# Fitting an antibody to a basic, aromatic site on acetone carboxylase

This site on acetone carboxylase poses a mixed chemical problem. Tryptophan and tyrosine rings offer nonpolar surface, but they sit among arginines, a lysine and loop backbone whose polar groups need partners once water is displaced. A binder has to cover the former without stranding the latter.

Target sequence: MTAPVCSRAGCRDAATWLVRWRNPRIHSADRRKVWSACDAHVGYLRDYLAARDFPVEVVAYESGVAS

Starting antibody Fv: VH: QVQLVQSGAEVKKPGSSVKVSCKASGGSFRDLSIGWVRQAPGQGLEWVGSVSPYSGTTNYARKFQGRVTITADKSSNIAYMELTSLRFEDTAVYYCARQHNPSGGIVKNDYDDFVDVWGQGTTVTVSS VL: QSALTQPPSASGSPGQSVTISCTGTYNDIGGGASVSWYQQHAGKVPKLMIFEDDERPSGVPDRFSGSKSGNTASLTVSGLQAEDEADYYCSSLDISTRSLVFGGGTKLTVL

Here is the predicted structure of the unmutated complex.
């Protein structure tokens, strides 16, 4: 099983975090979109979403956790 | 809540230009794009291009590159589409629409773009 | 050129289900781009019915559903009603150009 690659454009590092989020203006409350992030980019990706007032949760990546 | 209101119908001669406006009310464009989609009589929907009002970034369908300019004035909440060197086949209804780009280009492999709120359309007729 | 192929027409009787297909390529649906679906009644503006493959906007009845497998997305309209008679368009992102593309449209007739 292969760890996901960091979602940040141009990054090839293995992800150590999942960034779960939704846009409450268009997504239902049950919708969860997931970005994967390395240590270098998790803060940036979380802050991008938070600046837009989107609900966001950062969790550690573990094999077999969420898509 | 968000409403897009477009400028009125235009009749133009071949070789001239048209500039269509799209005013947004009841919401913010800050994190969204304004897309333009046209529909010739009896034909399907065709994407023309978009602008992100916050960043100013534009993207034009290849067919229109060189002839289209899409702009936005975020202080007035108005977007514009100008199409030059008009031809008879440019006769169409031109819609502006709120285009979602959830990633804003900051992530790879997030290809979830769509449009949701549509303006009423602006009929552009190219006739000699 | 649009890479999204739809049947030009579809039909069903009231109460039946109809499925409209939308087939793309590796540059769009097959590359992981999500699909949206639009309904357009004659002379009206298009309306978003499905986004992100299977999400319904607020106010769209649950008899409209979307799915995607491989290069093909499907819109299913169950419990057909006369008001469902319209043109239906699929749309996806062309990944290489970041341009939205639309299918050619399907005219749904309710018999």
């Amino acid at each position: 099983m292969t760890a996901p690659v960091c979602s940040r454009a141009g990054c090839r590092d293995a992800a150590t975090w999942l960034v779960r989020w939704r846009n409450p203006r268009i997504h239902s409350a049950d919708r969860r979109k997931v970005w994967s992030a390395c240590d270098a980019h998790v803060g940036y990706l979380r802050d991008y979403l938070a600046a837009r007032d989107f609900p966001v949760e950062v969790v550690a990546y573990e094999s077999g956790v969420a898509s | 809540q968000v409403q897009l209101v477009q400028s009125g119908a235009e009749v133009k001669k071949p070789g001239s230009s048209v500039k269509v406006s799209c005013k947004a009310s009841g919401g913010s464009f800050r994190d969204l794009s304004i897309g333009w989609v046209r529909q010739a009589p009896g034909q399907g929907l065709e994407w023309v291009g978009s602008v992100s009002p916050y960043s100013g970034t534009t993207n034009y369908a290849r067919k229109f590159q060189g002839r289209v300019t899409i702009t936005a004035d975020k202080s007035s909440n108005i977007a514009y589409m100008e199409l030059t060197s008009l031809r008879f086949e440019d006769t169409a209804v031109y819609y502006c629409a709120r285009q979602h780009n959830p990633s804003g280009g900051i992530v790879k492999n997030d290809y979830d773009d769509f449009v949701d709120v549509w303006g009423q359309g602006t009929t552009v007729t190219v006739s000699s | 050129q649009s890479a999204l192929t739809q049947p030009p027409s579809a039909s069903g009787s009231p109460g039946q289900s109809v499925t409209i297909s939308c087939t793309g390529t590796y540059n769009d649906i097959g590359g992981g781009a999500s699909v949206s679906w639009y309904q357009q009644h004659a002379g009206k503006v298009p309306k978003l019915m499905i986004f992100e493959d299977d999400e319904r906007p607020s106010g769209v009845p649950d008899r409209f559903s979307g799915s995607k497998s491989g290069n093909t997305a499907s819109l299913t309209v169950s419990g057909l009603q006369a008001e469902d008679e319209a043109d239906y368009y699929c749309s996806s992102l062309d990944i290489s150009t970041r341009s939205l593309v639309f299918g050619g449209g399907t005219k749904l007739t309710v018999l």

All structures and binding outcomes here come from computation, not measurement. Antibody residues are marked HC (heavy chain) or LC (light chain) and numbered sequentially along each chain; unmarked residues belong to the target. Each step is compared with the reference, the best design so far. HC positions 100 to 114 lie in CDR-H3.

## Step 1: HC His100Tyr and Ser103Gly

HC His100 rests against Ile26, and HC Ser103 has a backbone hydrogen bond with helical Tyr48. Editing both leaves predicted binding about the same, so the reference stays. HC Tyr100 reaches Asn23 and His27 instead, while HC Gly103 only grazes Trp35 and Tyr48. The new ring contacts may offset what is lost, including the HC Asp31 salt bridge to Arg52.

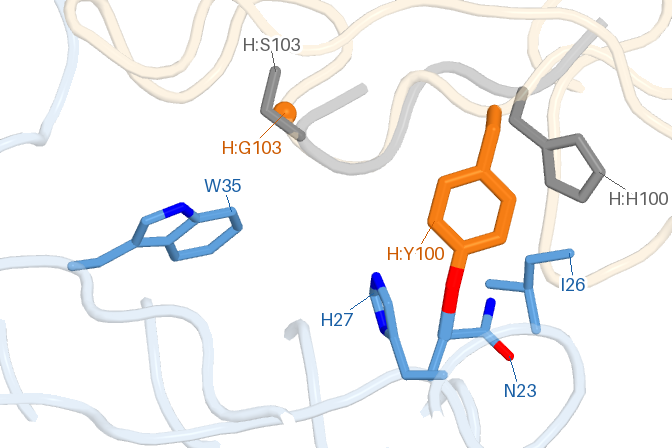
HC His100Tyr and Ser103Gly near Asn23, Ile26, His27 and Trp35, with old side chains gray, new ones orange and target residues blue. Only one of the repeated predictions is pictured each time, with dashes for its possible hydrogen bonds; only those that persist from model to model count as bonds in the text.

## Step 2: HC Gly104Pro and Lys108Pro

HC Gly104 brushes Tyr48. HC Lys108 lies along Ser7, pairs with it backbone to backbone, and hydrogen-bonds to the main chain of Cys6 and Cys11. The prolines are predicted to diminish binding. HC Pro104 still brushes Tyr48, but HC Pro108 merely touches Ala9. Proline has no hydrogen to donate, which probably makes it a poor partner for this loop.

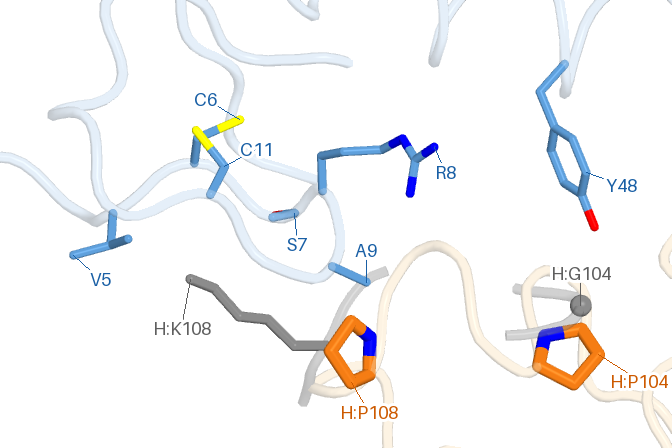
HC Lys108Pro and Gly104Pro with the Val5 to Ala9 stretch, Cys11 and Tyr48.

## Step 3: HC His100Tyr and Lys108Pro

Here the Ile26 contact of HC His100 and the loop hydrogen bonds of HC Lys108 are edited together. The result is a large predicted loss, with no reliable bound structure to inspect. Since HC Tyr100 is tolerated in step 1, suspicion falls mainly on the proline.

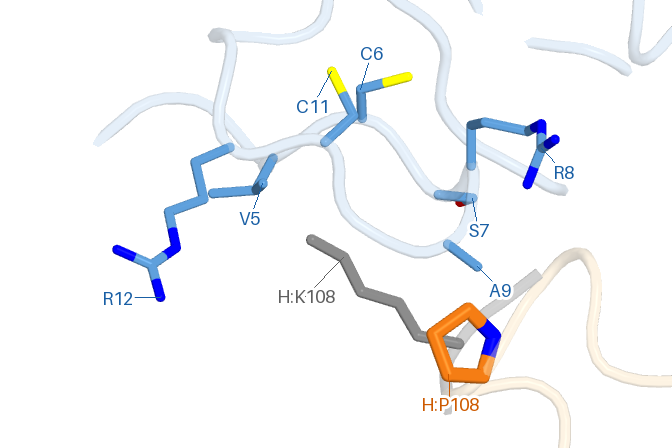
HC Lys108Pro beside the Val5 to Ala9 stretch, Cys11 and Arg12.

## Step 4: HC Val107Asp and Asp110Leu

HC Val107 nestles against Ser7 and Trp35, while HC Asp110 forms a salt bridge with Lys33. The calculation strongly disfavors this pair and cannot place the antibody confidently. Both edits plausibly mismatch their surroundings, putting charge against an indole ring and hydrocarbon beside a lysine.

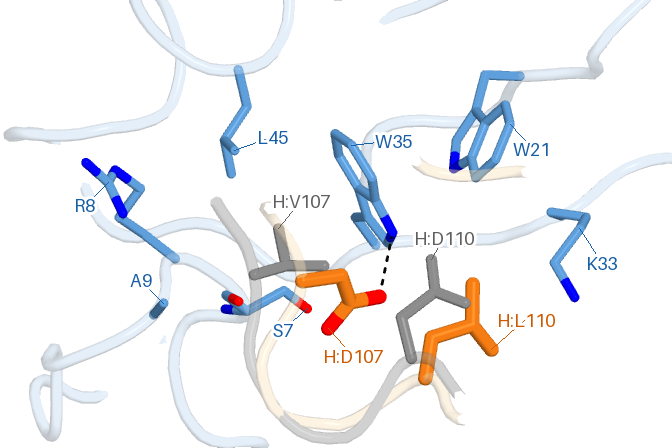
HC Val107Asp and Asp110Leu around Ser7, Trp21, Lys33 and Trp35.

## Step 5: HC Asp110Gly and LC Phe51Glu

HC Asp110 pairs with Lys33, and framework residue LC Phe51 covers Ile26 and His27. The combination is computed to be unfavorable. LC Glu51 finds Arg31, but HC Gly110 makes no lasting contact, and HC Asp112 also lets go of Lys33. The new salt bridge apparently cannot repay the lost packing and charge pairing.

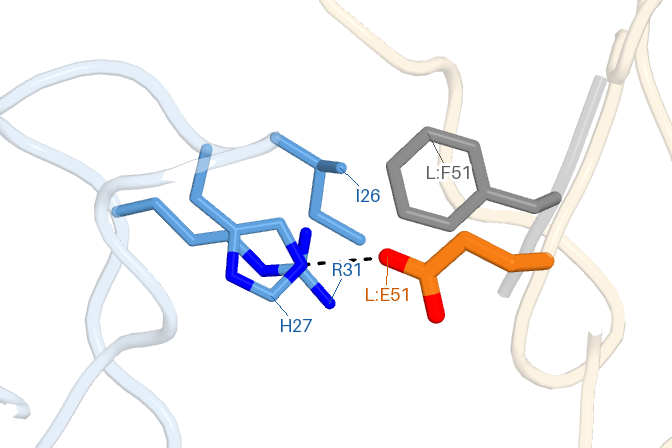
LC Phe51Glu next to Ile26, His27 and Arg31.

## Step 6: HC Ile106Asn and Val107Leu

HC Ile106 fits among Trp35, Tyr44, Leu45 and Tyr48, with backbone hydrogen bonds to Arg8 and Ala9. HC Val107 adjoins Ser7 and Trp35. A large predicted loss follows, and no dependable pose emerges. Asparagine likely suits this nonpolar hollow poorly, though the bulkier leucine may contribute.

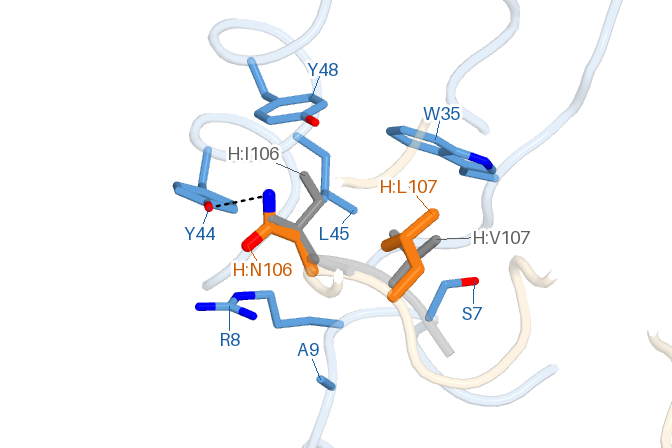
HC Ile106Asn and Val107Leu among Ser7, Trp35, Tyr44, Leu45 and Tyr48.

## Step 7: HC Ser103Tyr and Gly104Pro

HC Ser103 has its backbone bond to Tyr48, which HC Gly104 only skims. These edits are predicted to boost binding, and both enter the reference. HC Tyr103 lies against Trp21, Trp35 and Tyr48. HC Pro104 has no persistent contact, but neighboring HC Gly105 gains a backbone hydrogen bond to Arg8. Aromatic packing, a stiffer loop, or both could be responsible.

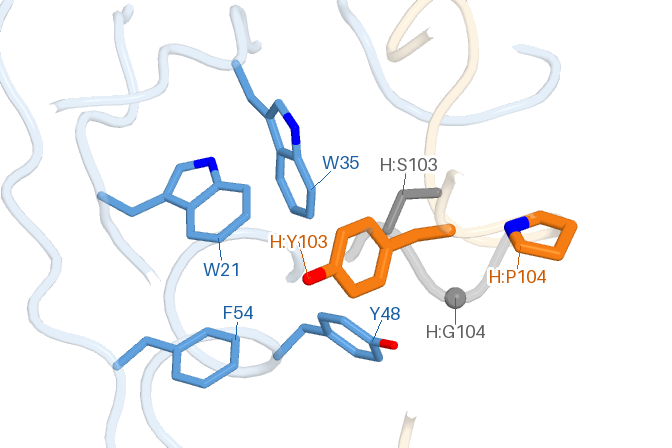
HC Ser103Tyr and Gly104Pro with Trp21, Trp35, Tyr48 and Phe54.

## Step 8: HC Tyr103Ser and Phe114Leu

HC Tyr103 sits in the aromatic cluster, and HC Phe114 touches Ile26. The calculation finds little difference, so the reference is unchanged. HC Leu114 still meets Ile26, HC Ser103 hardly reaches Tyr48, and HC His100 gains a hydrogen bond to Asn23. HC Asp110 loses Lys33 and Trp35. These contacts do not explain the tie, which cautions against crediting step 7 to tyrosine alone.

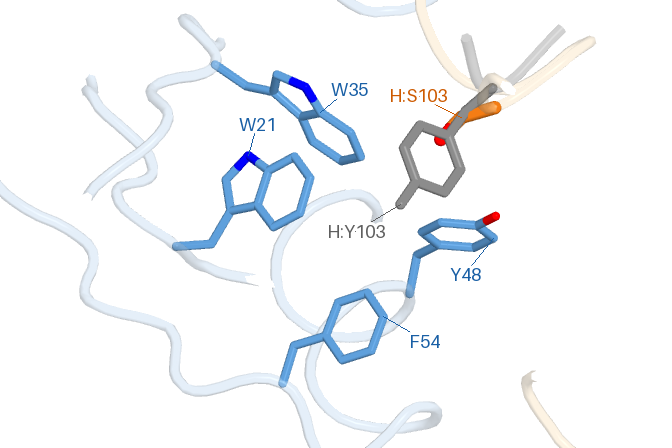
HC Tyr103Ser facing Trp21, Trp35, Tyr48 and Phe54.

## Step 9: HC Gly105Pro and Ile106Val

Both original residues have backbone bonds to Arg8; HC Ile106 also bonds to Ala9 and contacts Tyr48. The edits give a predicted loss. HC Val106 keeps those interactions and touches Trp35, but HC Pro105 drops its hydrogen bond and HC Tyr103 loses its aromatic neighbors. Proline may be distorting the loop tip.

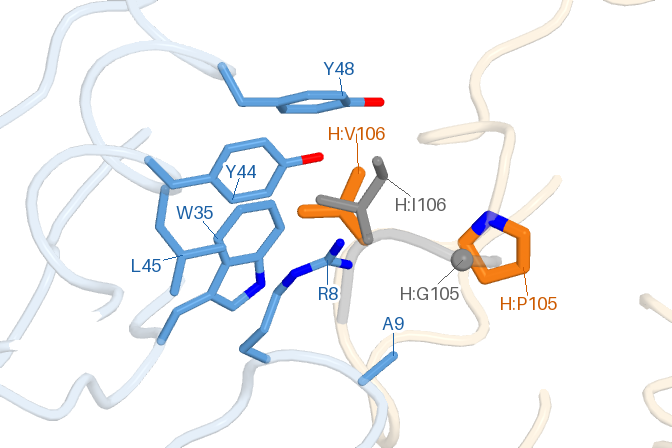
HC Ile106Val and Gly105Pro near Arg8, Ala9, Trp35 and Tyr48.

## Step 10: HC Lys108His and Asp110Glu

In this reference, HC Lys108 bonds to the backbone of Ser7 and Cys11, while HC Asp110 engages Lys33 and Trp35. The pair is computed to be favorable and is carried forward. HC His108 keeps the lysine's bonds, adds the Cys6 backbone, and leans on Ser7 and Ala9. HC Asn109 now hydrogen-bonds to Ser7, and HC Glu110 retains the aspartate's partners. A closer fit along the target loop is the likely benefit.

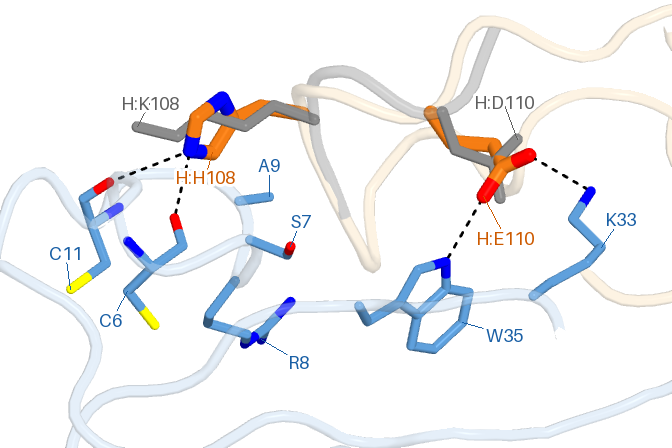
HC Lys108His and Asp110Glu with Cys6, Ser7, Ala9, Cys11, Lys33 and Trp35.

## Step 11: HC His100Thr and Tyr103Leu

HC His100 contacts Ile26, and HC Tyr103 spans Trp21, Trp35 and Tyr48. Replacing both is predicted to diminish binding sharply. HC Thr100 keeps Ile26, but HC Leu103 misses Trp21. Further along, HC His108 loses Cys11 and HC Asn109 leaves Ser7. Since serine at HC 103 is tolerated in step 8, a wider loop shift seems likelier than simple loss of the ring.

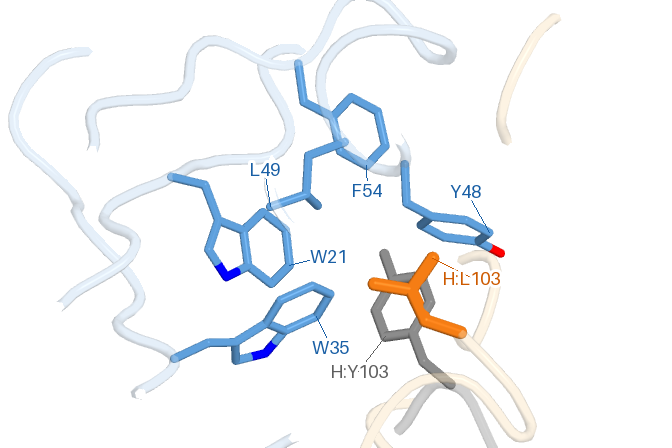
HC Tyr103Leu amid Trp21, Trp35, Tyr48, Leu49 and Phe54.

## Step 12: HC Ile106Val and LC Glu52Asp

HC Ile106 lies against Trp35 and Tyr48. LC Glu52, in CDR-L2, touches and hydrogen-bonds to His27 while bridging to Arg31 and Lys33. Shortening both is strongly disfavored by the calculation. HC Val106 keeps the same partners, whereas LC Asp52 holds the salt bridges but loses His27, and HC Asn109 releases Ser7. Reach may matter as well as charge.

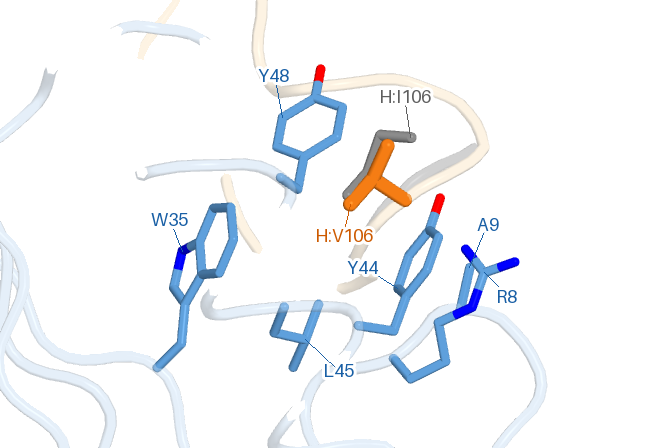
HC Ile106Val with Arg8, Ala9, Trp35, Tyr44, Leu45 and Tyr48.

## Step 13: HC Tyr103Phe and Asn109Phe

HC Tyr103 occupies the aromatic cluster, and HC Asn109 touches and hydrogen-bonds to Ser7. The outcome is a large predicted loss. HC Phe103 keeps the same neighbors; HC Phe109 touches Ser7 without bonding, and HC His108 loses Cys11. Weakened polar contact with the loop is a reasonable explanation, though neither edit is isolated.

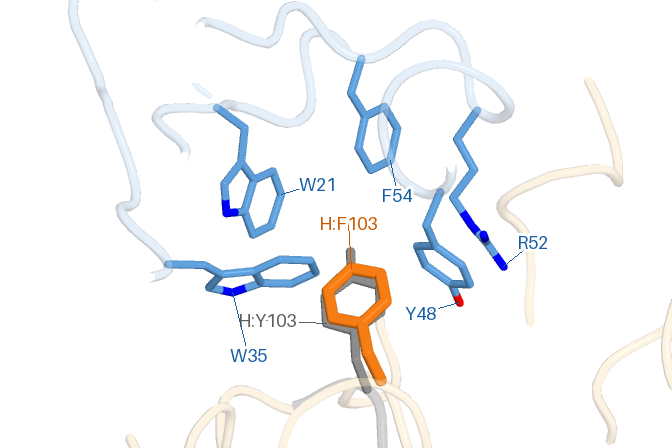
HC Tyr103Phe near Trp21, Trp35, Tyr48, Arg52 and Phe54.

## Step 14: HC Gly105Ser and His108Arg

HC Gly105 bonds to Arg8 through its backbone, while HC His108 bonds along the loop and rests on Ser7 and Ala9. This pair is computed to be highly unfavorable. HC Ser105 keeps its bond, and HC Arg108 even adds one to the Arg8 backbone. However, the histidine's packing disappears, as do the Ser7 contacts of HC Asn109. Close fit may count for more here than additional hydrogen bonds.

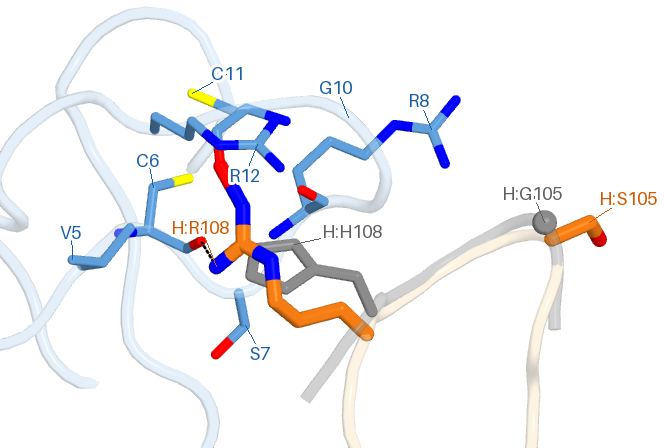
HC His108Arg and Gly105Ser along Cys6, Ser7, Arg8, Cys11 and Arg12.

## Step 15: HC Tyr103Phe and LC Glu52Asp

HC Tyr103 meets the aromatic cluster, and LC Glu52 engages His27, Arg31 and Lys33. The calculation disfavors the edits. HC Phe103 extends to Leu49 and Phe54, but LC Asp52 again loses His27. HC Ile106 also leaves Trp35, and HC Arg30 approaches the like-charged Arg52. The extra packing seemingly fails to cover these costs.

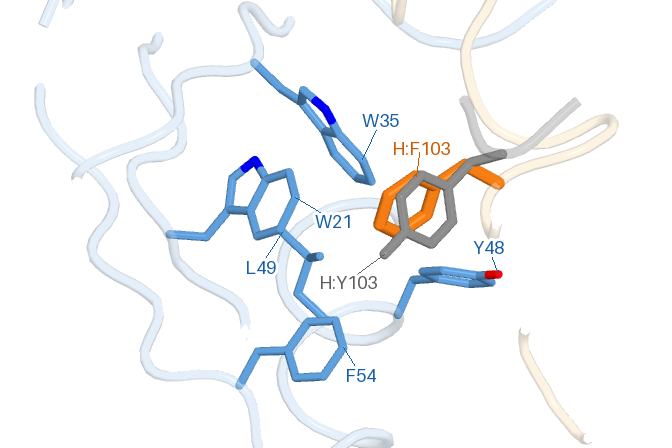
HC Tyr103Phe with Trp21, Trp35, Tyr48, Leu49 and Phe54.

## Step 16: HC Gly105Glu and Glu110Asp

HC Gly105 has its backbone bond to Arg8, and HC Glu110 pairs with Lys33 and hydrogen-bonds to Trp35. A predicted gain results, and both edits join the reference. The new residues keep those same interactions, while LC Glu52 loses Lys33 and HC Asp31 loses a salt bridge to Arg25. The contacts do not explain the gain, although added negative charge near Arg8 might help.

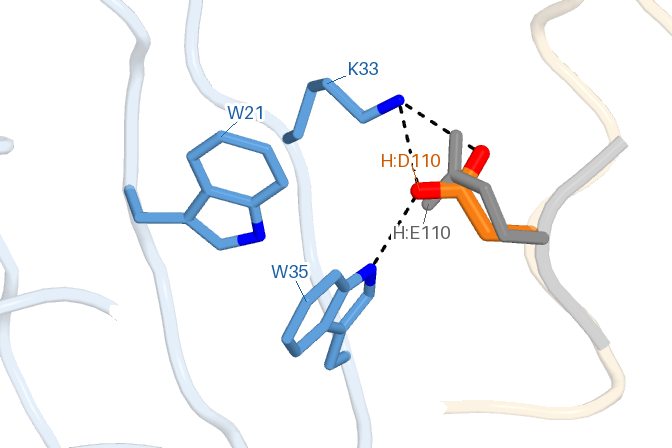
HC Glu110Asp beside Trp21, Lys33 and Trp35.

## Step 17: HC Ser28Thr and Pro53Ile

Neither HC Ser28 in CDR-H1 nor HC Pro53 in CDR-H2 touches the target consistently. Predicted binding is essentially unchanged, and the reference stands. The replacements also stay clear of the target, which probably explains the indifference; HC Asp112 does gain packing against Lys33.

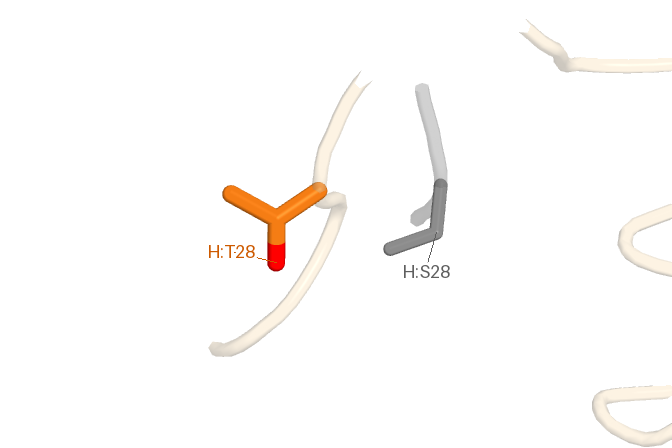
HC Ser28Thr, with the old binder overlaid on the new pose and no target residue near enough to draw.

## What this target asks of a binder

The best design comes from step 16. It carries HC Ser103Tyr, Gly104Pro, Gly105Glu and Lys108His, with HC 110 back at aspartate. Its interface is modelled confidently, and it is predicted to bind far better than the start.

Final sequence: VH: QVQLVQSGAEVKKPGSSVKVSCKASGGSFRDLSIGWVRQAPGQGLEWVGSVSPYSGTTNYARKFQGRVTITADKSSNIAYMELTSLRFEDTAVYYCARQHNPYPEIVHNDYDDFVDVWGQGTTVTVSS VL: QSALTQPPSASGSPGQSVTISCTGTYNDIGGGASVSWYQQHAGKVPKLMIFEDDERPSGVPDRFSGSKSGNTASLTVSGLQAEDEADYYCSSLDISTRSLVFGGGTKLTVL

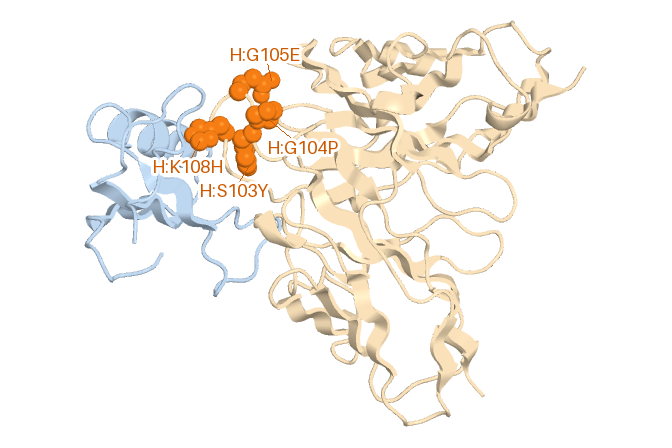
The final complex, with the target pale blue, the binder pale orange and side chains that differ from the start as orange spheres.

The predictions favor a CDR-H3 that follows the target loop from Cys6 to Cys11 closely. The backbone of HC 105 to 108 supplies hydrogen bonds, HC His108 adds compact packing, and HC Asn109 bonds to Ser7. Nonpolar HC Ile106 and Val107 cover Trp35, with the isoleucine also reaching Tyr48. HC Tyr103 fills out the aromatic cluster, although serine can serve in some settings.

Around Arg31 and Lys33, the predictions favor carboxylates: HC Asp110, HC Asp112, LC Glu52 and LC Glu55. LC Glu52 also reaches His27, and LC Phe51 covers Ile26 and His27.

Designs fare worse in the calculation with proline at HC 105 or 108, arginine at HC 108, phenylalanine at HC 109, polar residues at HC 106 or 107, no acid at HC 110, or shortened side chains at HC 106 or LC 52. Because every edit comes paired with another, these preferences remain inferences from combinations.